A nanobody against a DUF6129 family protein from Aliagarivorans

Target, the Aliagarivorans DUF6129 family protein (possibly one domain of it): MSMRNTPIESQLLEKLVLEISAKPEEAAIQQLRQHYPGLPMIVCSEDDMFEREPFQTHEGFDLHLMARSMGCARLTHQLESAAGVIIALHEEE

Starting nanobody, numbered sequentially along its chain: QVQLVESGGGLVRTGGSLRLSCAASGSASNIKSMKWYRQAPGLQREWIATIFGLNFGIYASSVEGRFTGSRENEETVYLYLNNLEPEDTAVYYCEVNALSPTDNYWGQGTQVTVSS

Predicted starting complex, target first:
Amino acid sequence: MSMRNTPIESQLLEKLVLEISAKPEEAAIQQLRQHYPGLPMIVCSEDDMFEREPFQTHEGFDLHLMARSMGCARLTHQLESAAGVIIALHEEE
Amino acid sequence: QVQLVESGGGLVRTGGSLRLSCAASGSASNIKSMKWYRQAPGLQREWIATIFGLNFGIYASSVEGRFTGSRENEETVYLYLNNLEPEDTAVYYCEVNALSPTDNYWGQGTQVTVSS
């Protein structure tokens, strides 16, 4: 069975970033999942990522990219390898 | 409330392997990540891994390539310790993190002892 890996398109990512930026809160992001079927999406605290550098930093959250590699998921900084996202929320003000 | 039980520690020779487990109860469906830490005698607690629900993990450089986490089910995460060295001797703890901020719960830890 071949591994199916659908890279994230930049336009999809830009739309997602705008939607998260409008309300960077867990409840709002959980609702966004329904608009992105088939996109693995982890929501966590920025503290969960320790010193790992994000793909992008935004107001209220950091964005990390996940790639599938040899049956594992790993962080990537290359959008063409990305198959999922991690949204690491900053502490609220 | 989440309750955590670490297990799988023991005495092993250098180059040996162990499998640690962390079992969480009480809120399994809300668990987003499990973290592993260790504390050697006289040293500060050290983060070593975070295991996410997509069976994805990130690791400290000191253990990357030797330690691997996997998720057995929604309540249980394993940490496979390979090519163990005496410097890996420590009490290993897991911590569960839900997206709602809570004070973290630590289990009693599981002792790993690596002999020369």

All structures and effects on binding described here were predicted by computation, and none was measured in an experiment.

The first mutant combined F56L in the binder's CDR2 with L99M in CDR3. F56 had packed against target M66, A73, R74, L75 and I86, while L99 only grazed target E26. The pair left predicted binding flat against the starting design, which remained the template. L56 touched only target I42, and M99 made no lasting contact. The contacts did not explain why giving up so much packing cost so little.

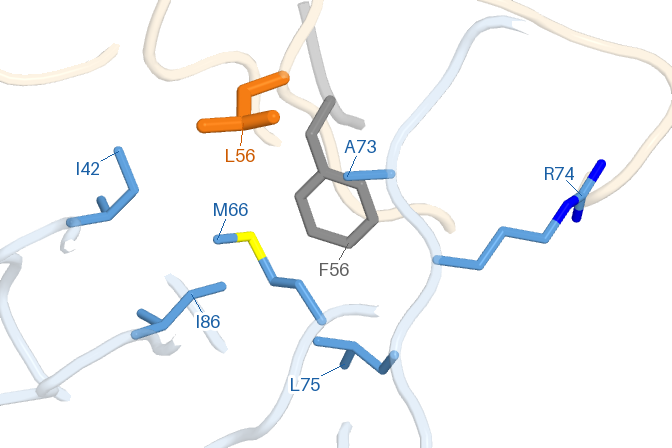
F56L is shown with target I42, M66, A73, R74, L75 and I86, the old side chain in gray, the new one in orange and target residues in blue. These views use one predicted model apiece and draw its polar contacts as dashes; a bond that most other predictions lack is treated as absent in the text.

The next mutant paired F56L with L54F, also in CDR2, where L54 had rested on target P40 and I42. Predicted affinity increased, and both substitutions entered the template. L56 now lay against target A73, R74 and I86, and binder N55 picked up target C72, although F54 had no steady partner. The two changes may have reseated the loop together, but neither could be credited alone.

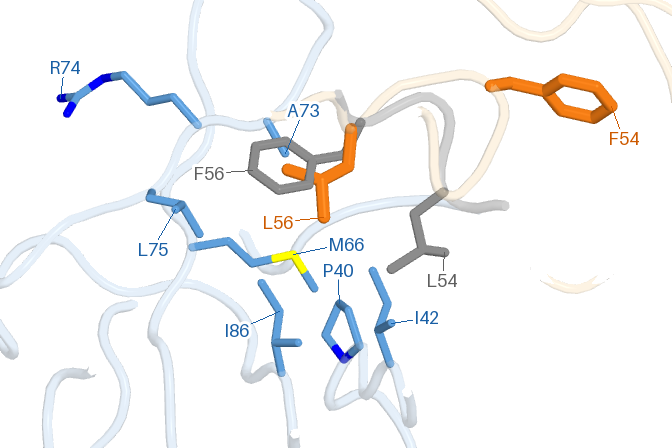
F56L and L54F are shown with target P40, I42, M66, A73, R74, L75 and I86.

L56R replaced the leucine that packed on target A73, R74 and I86. It was a large loss for predicted binding. The complex could not be modelled with confidence, so no new contacts could be assigned. A positive charge probably suited neither the nonpolar side chains of this patch nor the nearby target R74.

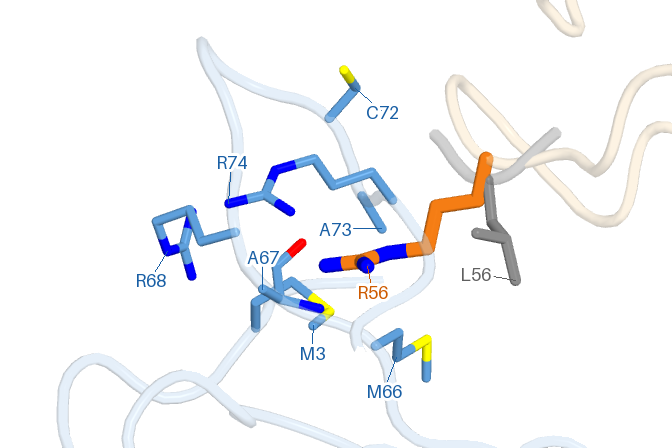
L56R, laid onto the template's pose, is shown with target M66, C72, A73 and R74.

K35A in CDR1 was tried with I58F in CDR2. K35 had formed a salt bridge with target D48 and packed on D48 and F50, while I58 touched target M49 and L75. With both substitutions, computed binding came out about equal to the template's, and neither was kept. A35 lost touch with the target, whereas F58 reached target F50 and R52 as well as M49 and L75. Binder F52 let go of target M49, and binder Y59 and E64 lost their polar links to target R52. The larger ring may have offset these losses, though the separate effects were unknown.

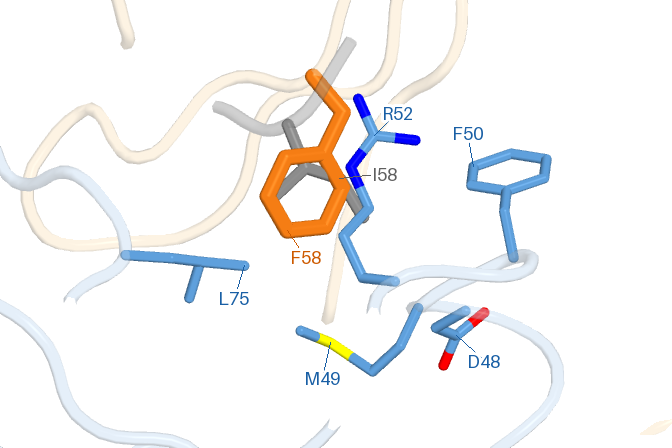
I58F is shown with target D48, M49, F50, R52 and L75.

N55F and L56K changed adjacent CDR2 residues, the first of which had touched target C72 and the second target A73, R74 and I86. Together they sent predicted binding far below the template's. No reliable arrangement of the complex emerged. The result echoed L56R and fitted an intolerance of positive charge at binder position 56, but the phenylalanine could also have contributed.

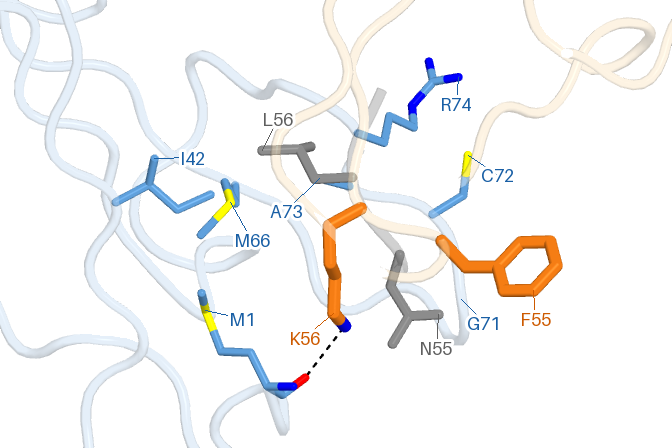
N55F and L56K are shown with target I42, M66, C72, A73 and R74.

Another mutant carried L56M and, in CDR3, N97R. L56 had packed on target A73, R74 and I86, and N97 had only brushed target D48. Affinity was predicted to decrease. M56 lay against target I42, M66 and A73, while R97 merely skimmed target S45, D47 and D48 without forming a salt bridge. Binder N55 lost target C72, and binder Y37 gained target F50. The flexible methionine may have seated the loop less well, but its effect could not be separated from the arginine's.

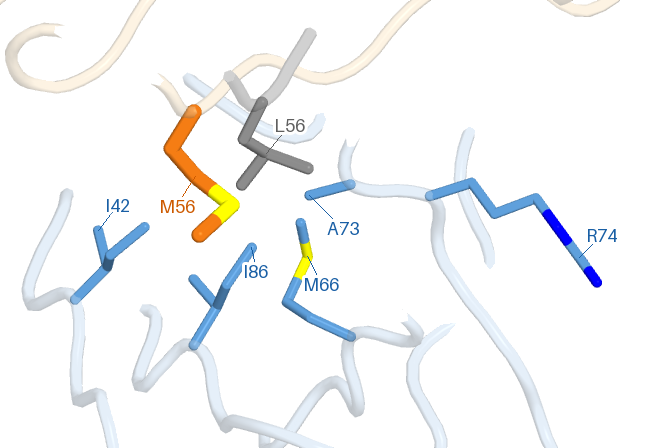
L56M is shown with target I42, M66, A73, R74 and I86.

Y59I altered a CDR2 residue whose backbone was hydrogen-bonded to target R52. The substitution was a loss for modelled binding. That bond survived, but binder N55 left target C72, and binder L56 traded target A73 and I86 for M1. Binder Y37 again met target F50. The tyrosine probably served indirectly, by supporting the shape of CDR2.

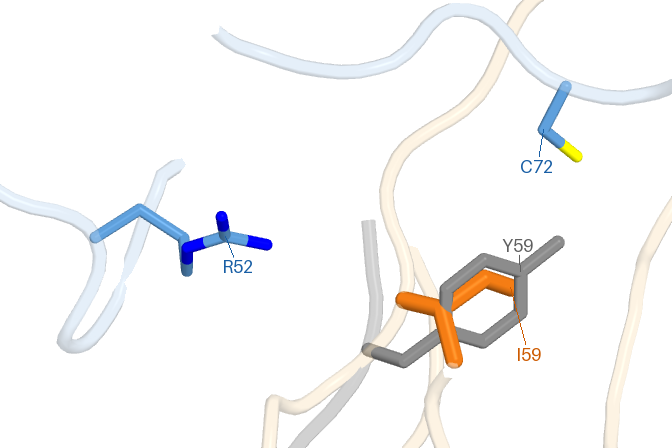
Y59I is shown with target R52 and C72.

F52Y added a hydroxyl to the CDR2 ring that packed on target I42, C44, D48 and M49. With it, predicted binding came out far weaker than the template's. The mutant's placement on the target was too uncertain to read contacts from. A likely explanation was that this largely nonpolar site had neither room nor a good hydrogen-bonding partner for the hydroxyl.

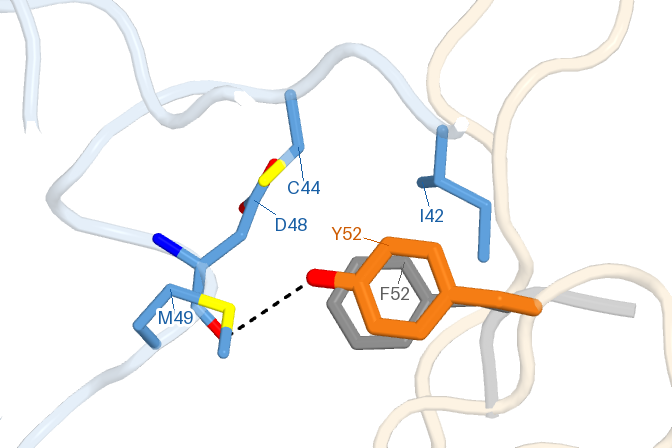
F52Y is shown with target I42, C44, D48 and M49.

G53E put a side chain at a CDR2 position that had made no steady contact. It drove predicted binding sharply up, and this mutant became the template. E53 formed a salt bridge with target R33 and packed on target I42. Binder G57 gained a backbone hydrogen bond with target A73, and framework W47 reached target R52, while binder K35 lost its packing on target D48 and binder E64 its salt bridge with target R52. Glutamate probably suited the site because its stem could cover a nonpolar residue while its tip met a positive charge. In this template, the binder's F54 and L56 also lay broadly across the target's hydrophobic strand residues.

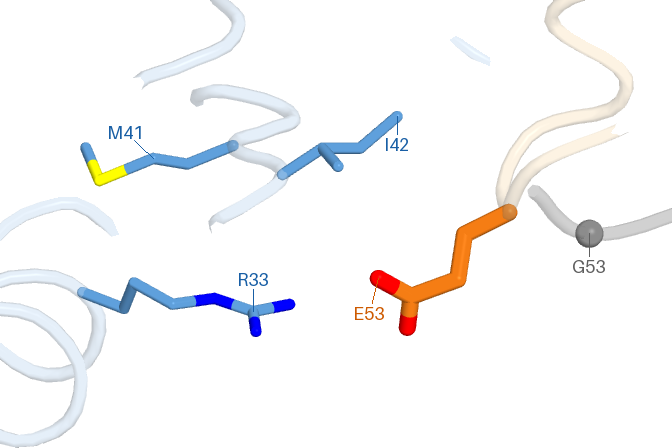
G53E is shown with target R33, M41 and I42.

N55D changed a binder residue that packed on target C72 and now shared a backbone hydrogen bond with target A73. Affinity was expected to fall. D55 kept C72, but the bonds from binder positions 55 and 57 to target A73 were both gone. Because aspartate is nearly the same shape as asparagine, the added charge or the loss of the amide's hydrogen-bond donor probably disturbed the backbone pairing.

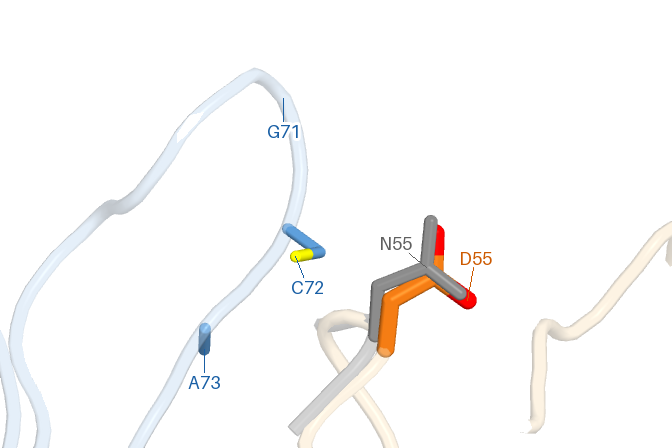
N55D is shown with target G71, C72 and A73.

N55V placed a branched, nonpolar residue at that same contact with target C72 and A73. It was a large loss for computed binding. V55 kept the backbone bond but not the packing on C72. Binder G57 lost its bond to target A73, and binder W47 and I58 left target R52, although binder K35 regained its packing on target D48. Valine is more restricted than asparagine in the backbone shapes it adopts, and it may have strained the loop.

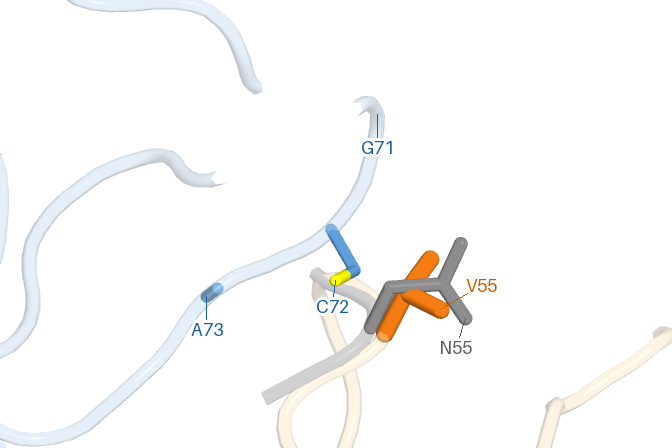
N55V is shown with target G71, C72 and A73.

F54W enlarged the binder ring that by now packed on target P40, I42 and M66. With tryptophan, modelled binding came out weaker than the template's. W54 kept those partners, added target M3, and hydrogen-bonded to the backbones of target M1 and A73. However, binder N55 lost its own bond to A73, and binder L56 lost target M66. Binder W47 also left target R52, which paired with binder E64 again. The bigger ring seemed to gain contacts at its neighbors' expense.

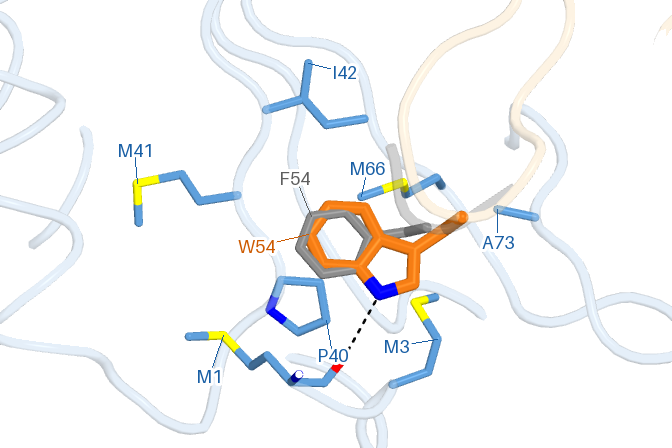
F54W is shown with target M1, M3, P40, I42, M66 and A73.

T50K replaced a CDR2 threonine that lay only marginally against target D48 and F50. It brought predicted binding down relative to the template. K50 made a salt bridge with target D48, but binder K35 lost target F50 and binder F52 lost target M49. Binder W47 moved from target R52 to D47 and D48, and binder F54 gained a backbone bond to target A73. With binder K35 already beside D48, a second lysine probably added little and crowded the existing packing.

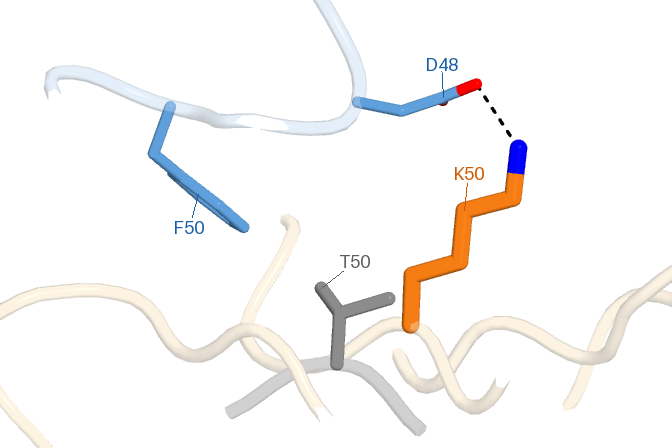
T50K is shown with target D48 and F50.

F52W put a larger aromatic in place of the binder phenylalanine that touched target I42, C44, D48 and M49. Affinity was predicted to drop. W52 kept only I42 and D48. The binder's K35, W47 and E53 lost their packing on target F50, R52 and I42 respectively, though binder F54 gained a backbone bond to target A73. As with tyrosine, the site appeared too snug for anything larger than phenylalanine.

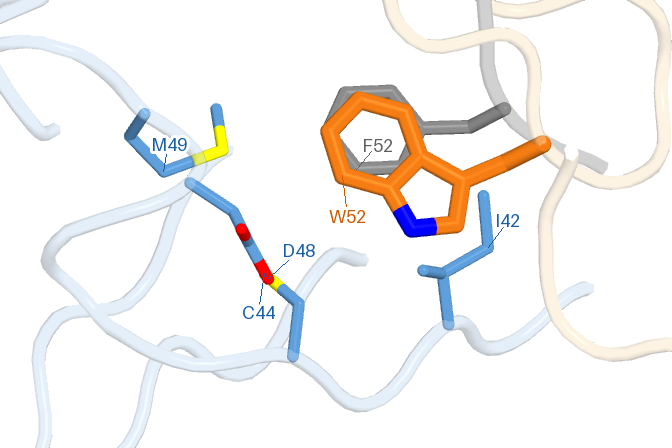
F52W is shown with target I42, C44, D48 and M49.

L56R was then tried on the template containing E53, where L56 packed on target I42, M66, A73, R74, L75 and I86. It was again a heavy loss for predicted binding. The binder shifted on the target, and R56 retained only I42, M66 and A73. Binder E53 and F54 both lost target I42, and F54 also lost target P40, while binder Y37 gained target F50. The charge seemed to dislodge the surrounding loop from the hydrophobic patch.

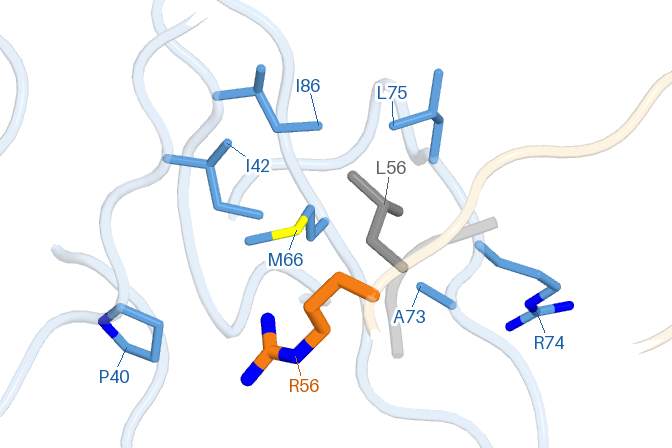
L56R is shown with target P40, I42, M66, A73, R74, L75 and I86.

E53Y replaced the binder glutamate that paired with target R33 and packed on target I42. With this substitution, computed binding came out much weaker than the template's. Y53 scarcely reached I42, and binder N55 and G57 both lost their backbone bonds to target A73, although binder E64 recovered its salt bridge with target R52. Since neither glycine nor tyrosine matched glutamate, the pairing with R33 probably mattered more than simply filling the space.

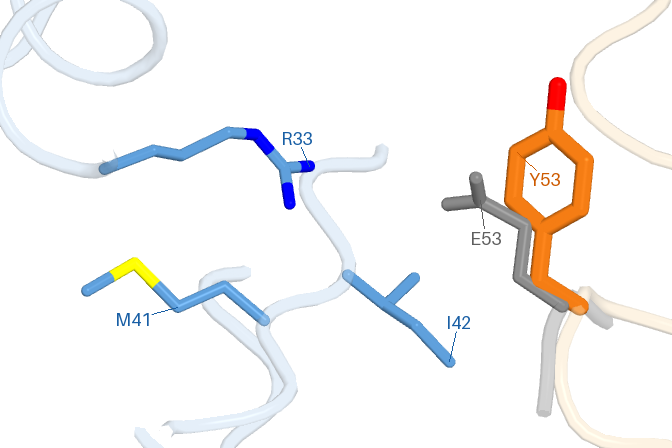
E53Y is shown with target R33, M41 and I42.

N55R introduced a long, positive side chain where asparagine had contacted target C72 and A73. It lowered predicted binding relative to the template. R55 kept both contacts and added a hydrogen bond to the backbone of target G71. Yet binder G57 lost its bond to target A73, binder E53 slipped off target I42, and binder E64 replaced W47 at target R52. Aspartate, valine and arginine had all cost the G57 bond, suggesting that asparagine helped hold the loop in register.

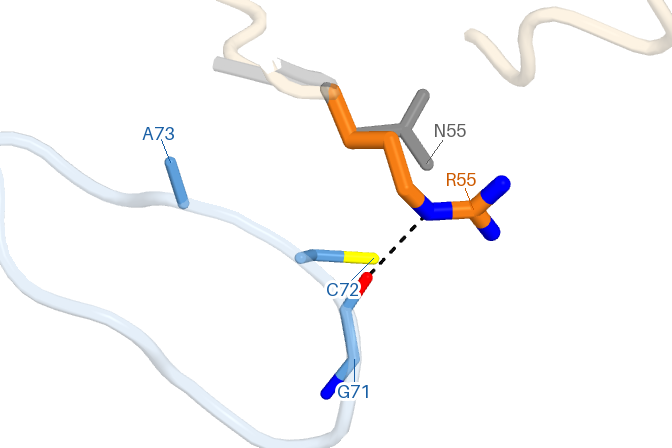
N55R is shown with target G71, C72 and A73.

F52Y was also repeated on this template, in which binder F52 still packed on target I42, C44, D48 and M49. Affinity was predicted to fall steeply. This time contacts could be read, and Y52 retained only I42 and C44. Binder K35, W47 and E53 lost the same packing as with F52W, while binder E64 paired with target R52. The larger penalty for tyrosine than for tryptophan suggested that the hydroxyl's polarity or position mattered as well as size.

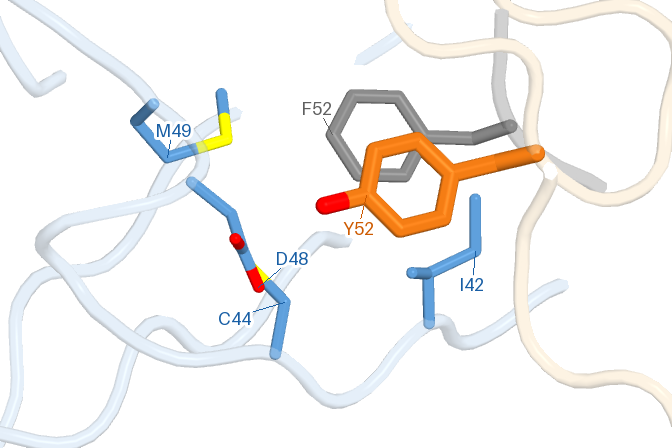
F52Y is shown with target I42, C44, D48 and M49.

S33I changed a CDR1 serine that had no consistent contact with the target. It was a gain for predicted binding and was kept. I33 packed on target D48, and no other contacts were gained or lost. It probably filled spare room at the edge of the interface without disturbing CDR2.

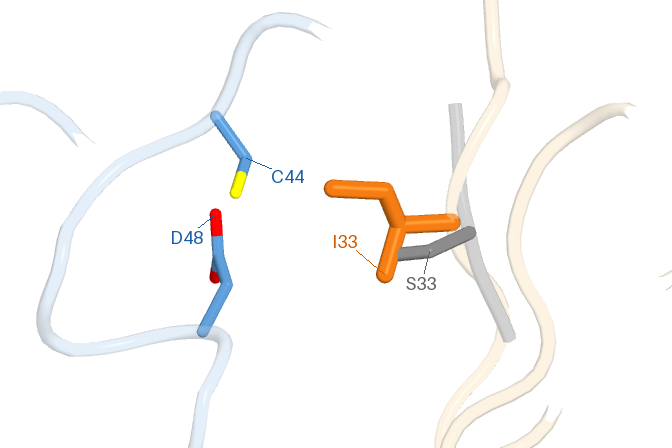
S33I is shown with target C44 and D48.

That mutant was the best design overall, carrying S33I, G53E, L54F and F56L. It had a confidently modelled interface and was predicted to bind far better than the starting nanobody.

Final sequence: QVQLVESGGGLVRTGGSLRLSCAASGSASNIKIMKWYRQAPGLQREWIATIFEFNLGIYASSVEGRFTGSRENEETVYLYLNNLEPEDTAVYYCEVNALSPTDNYWGQGTQVTVSS

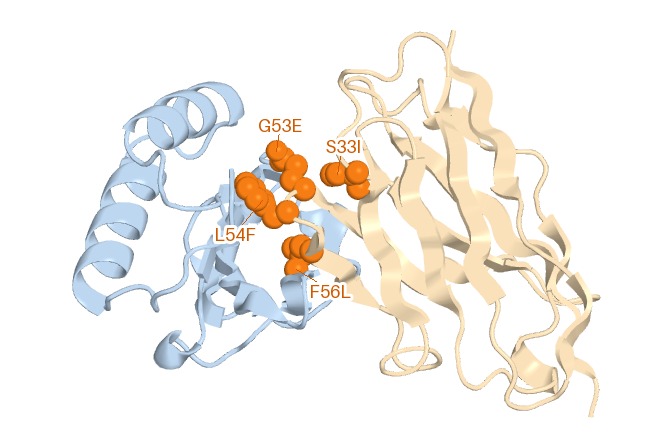
The whole final complex is shown with the target in pale blue, the binder in pale orange and the side chains that differ from the start as orange spheres.

The predictions favored a binder that gripped this target mainly through CDR2. They preferred phenylalanine at binder position 52 against target I42, C44, D48 and M49, and glutamate at 53 to pair with target R33. Phenylalanine at 54 and leucine at 56, adopted together, covered the hydrophobic surface around target P40, I42, M66, L75 and I86. Asparagine at 55 and glycine at 57 supplied backbone bonds to target A73, with tyrosine at 59 apparently supporting the loop. Around that core, binder I33 and K35 met target D48, framework W47 lay on target F50 and R52, and a nonpolar residue at 58 covered target M49 and L75.

The predictions disfavored positive charge at binder positions 50 and 56, larger rings at 52 and 54, tyrosine at 53, and every replacement tried for N55. An added salt bridge or hydrogen bond tended to lower predicted binding when it came at the cost of the loop's existing packing or backbone pairing.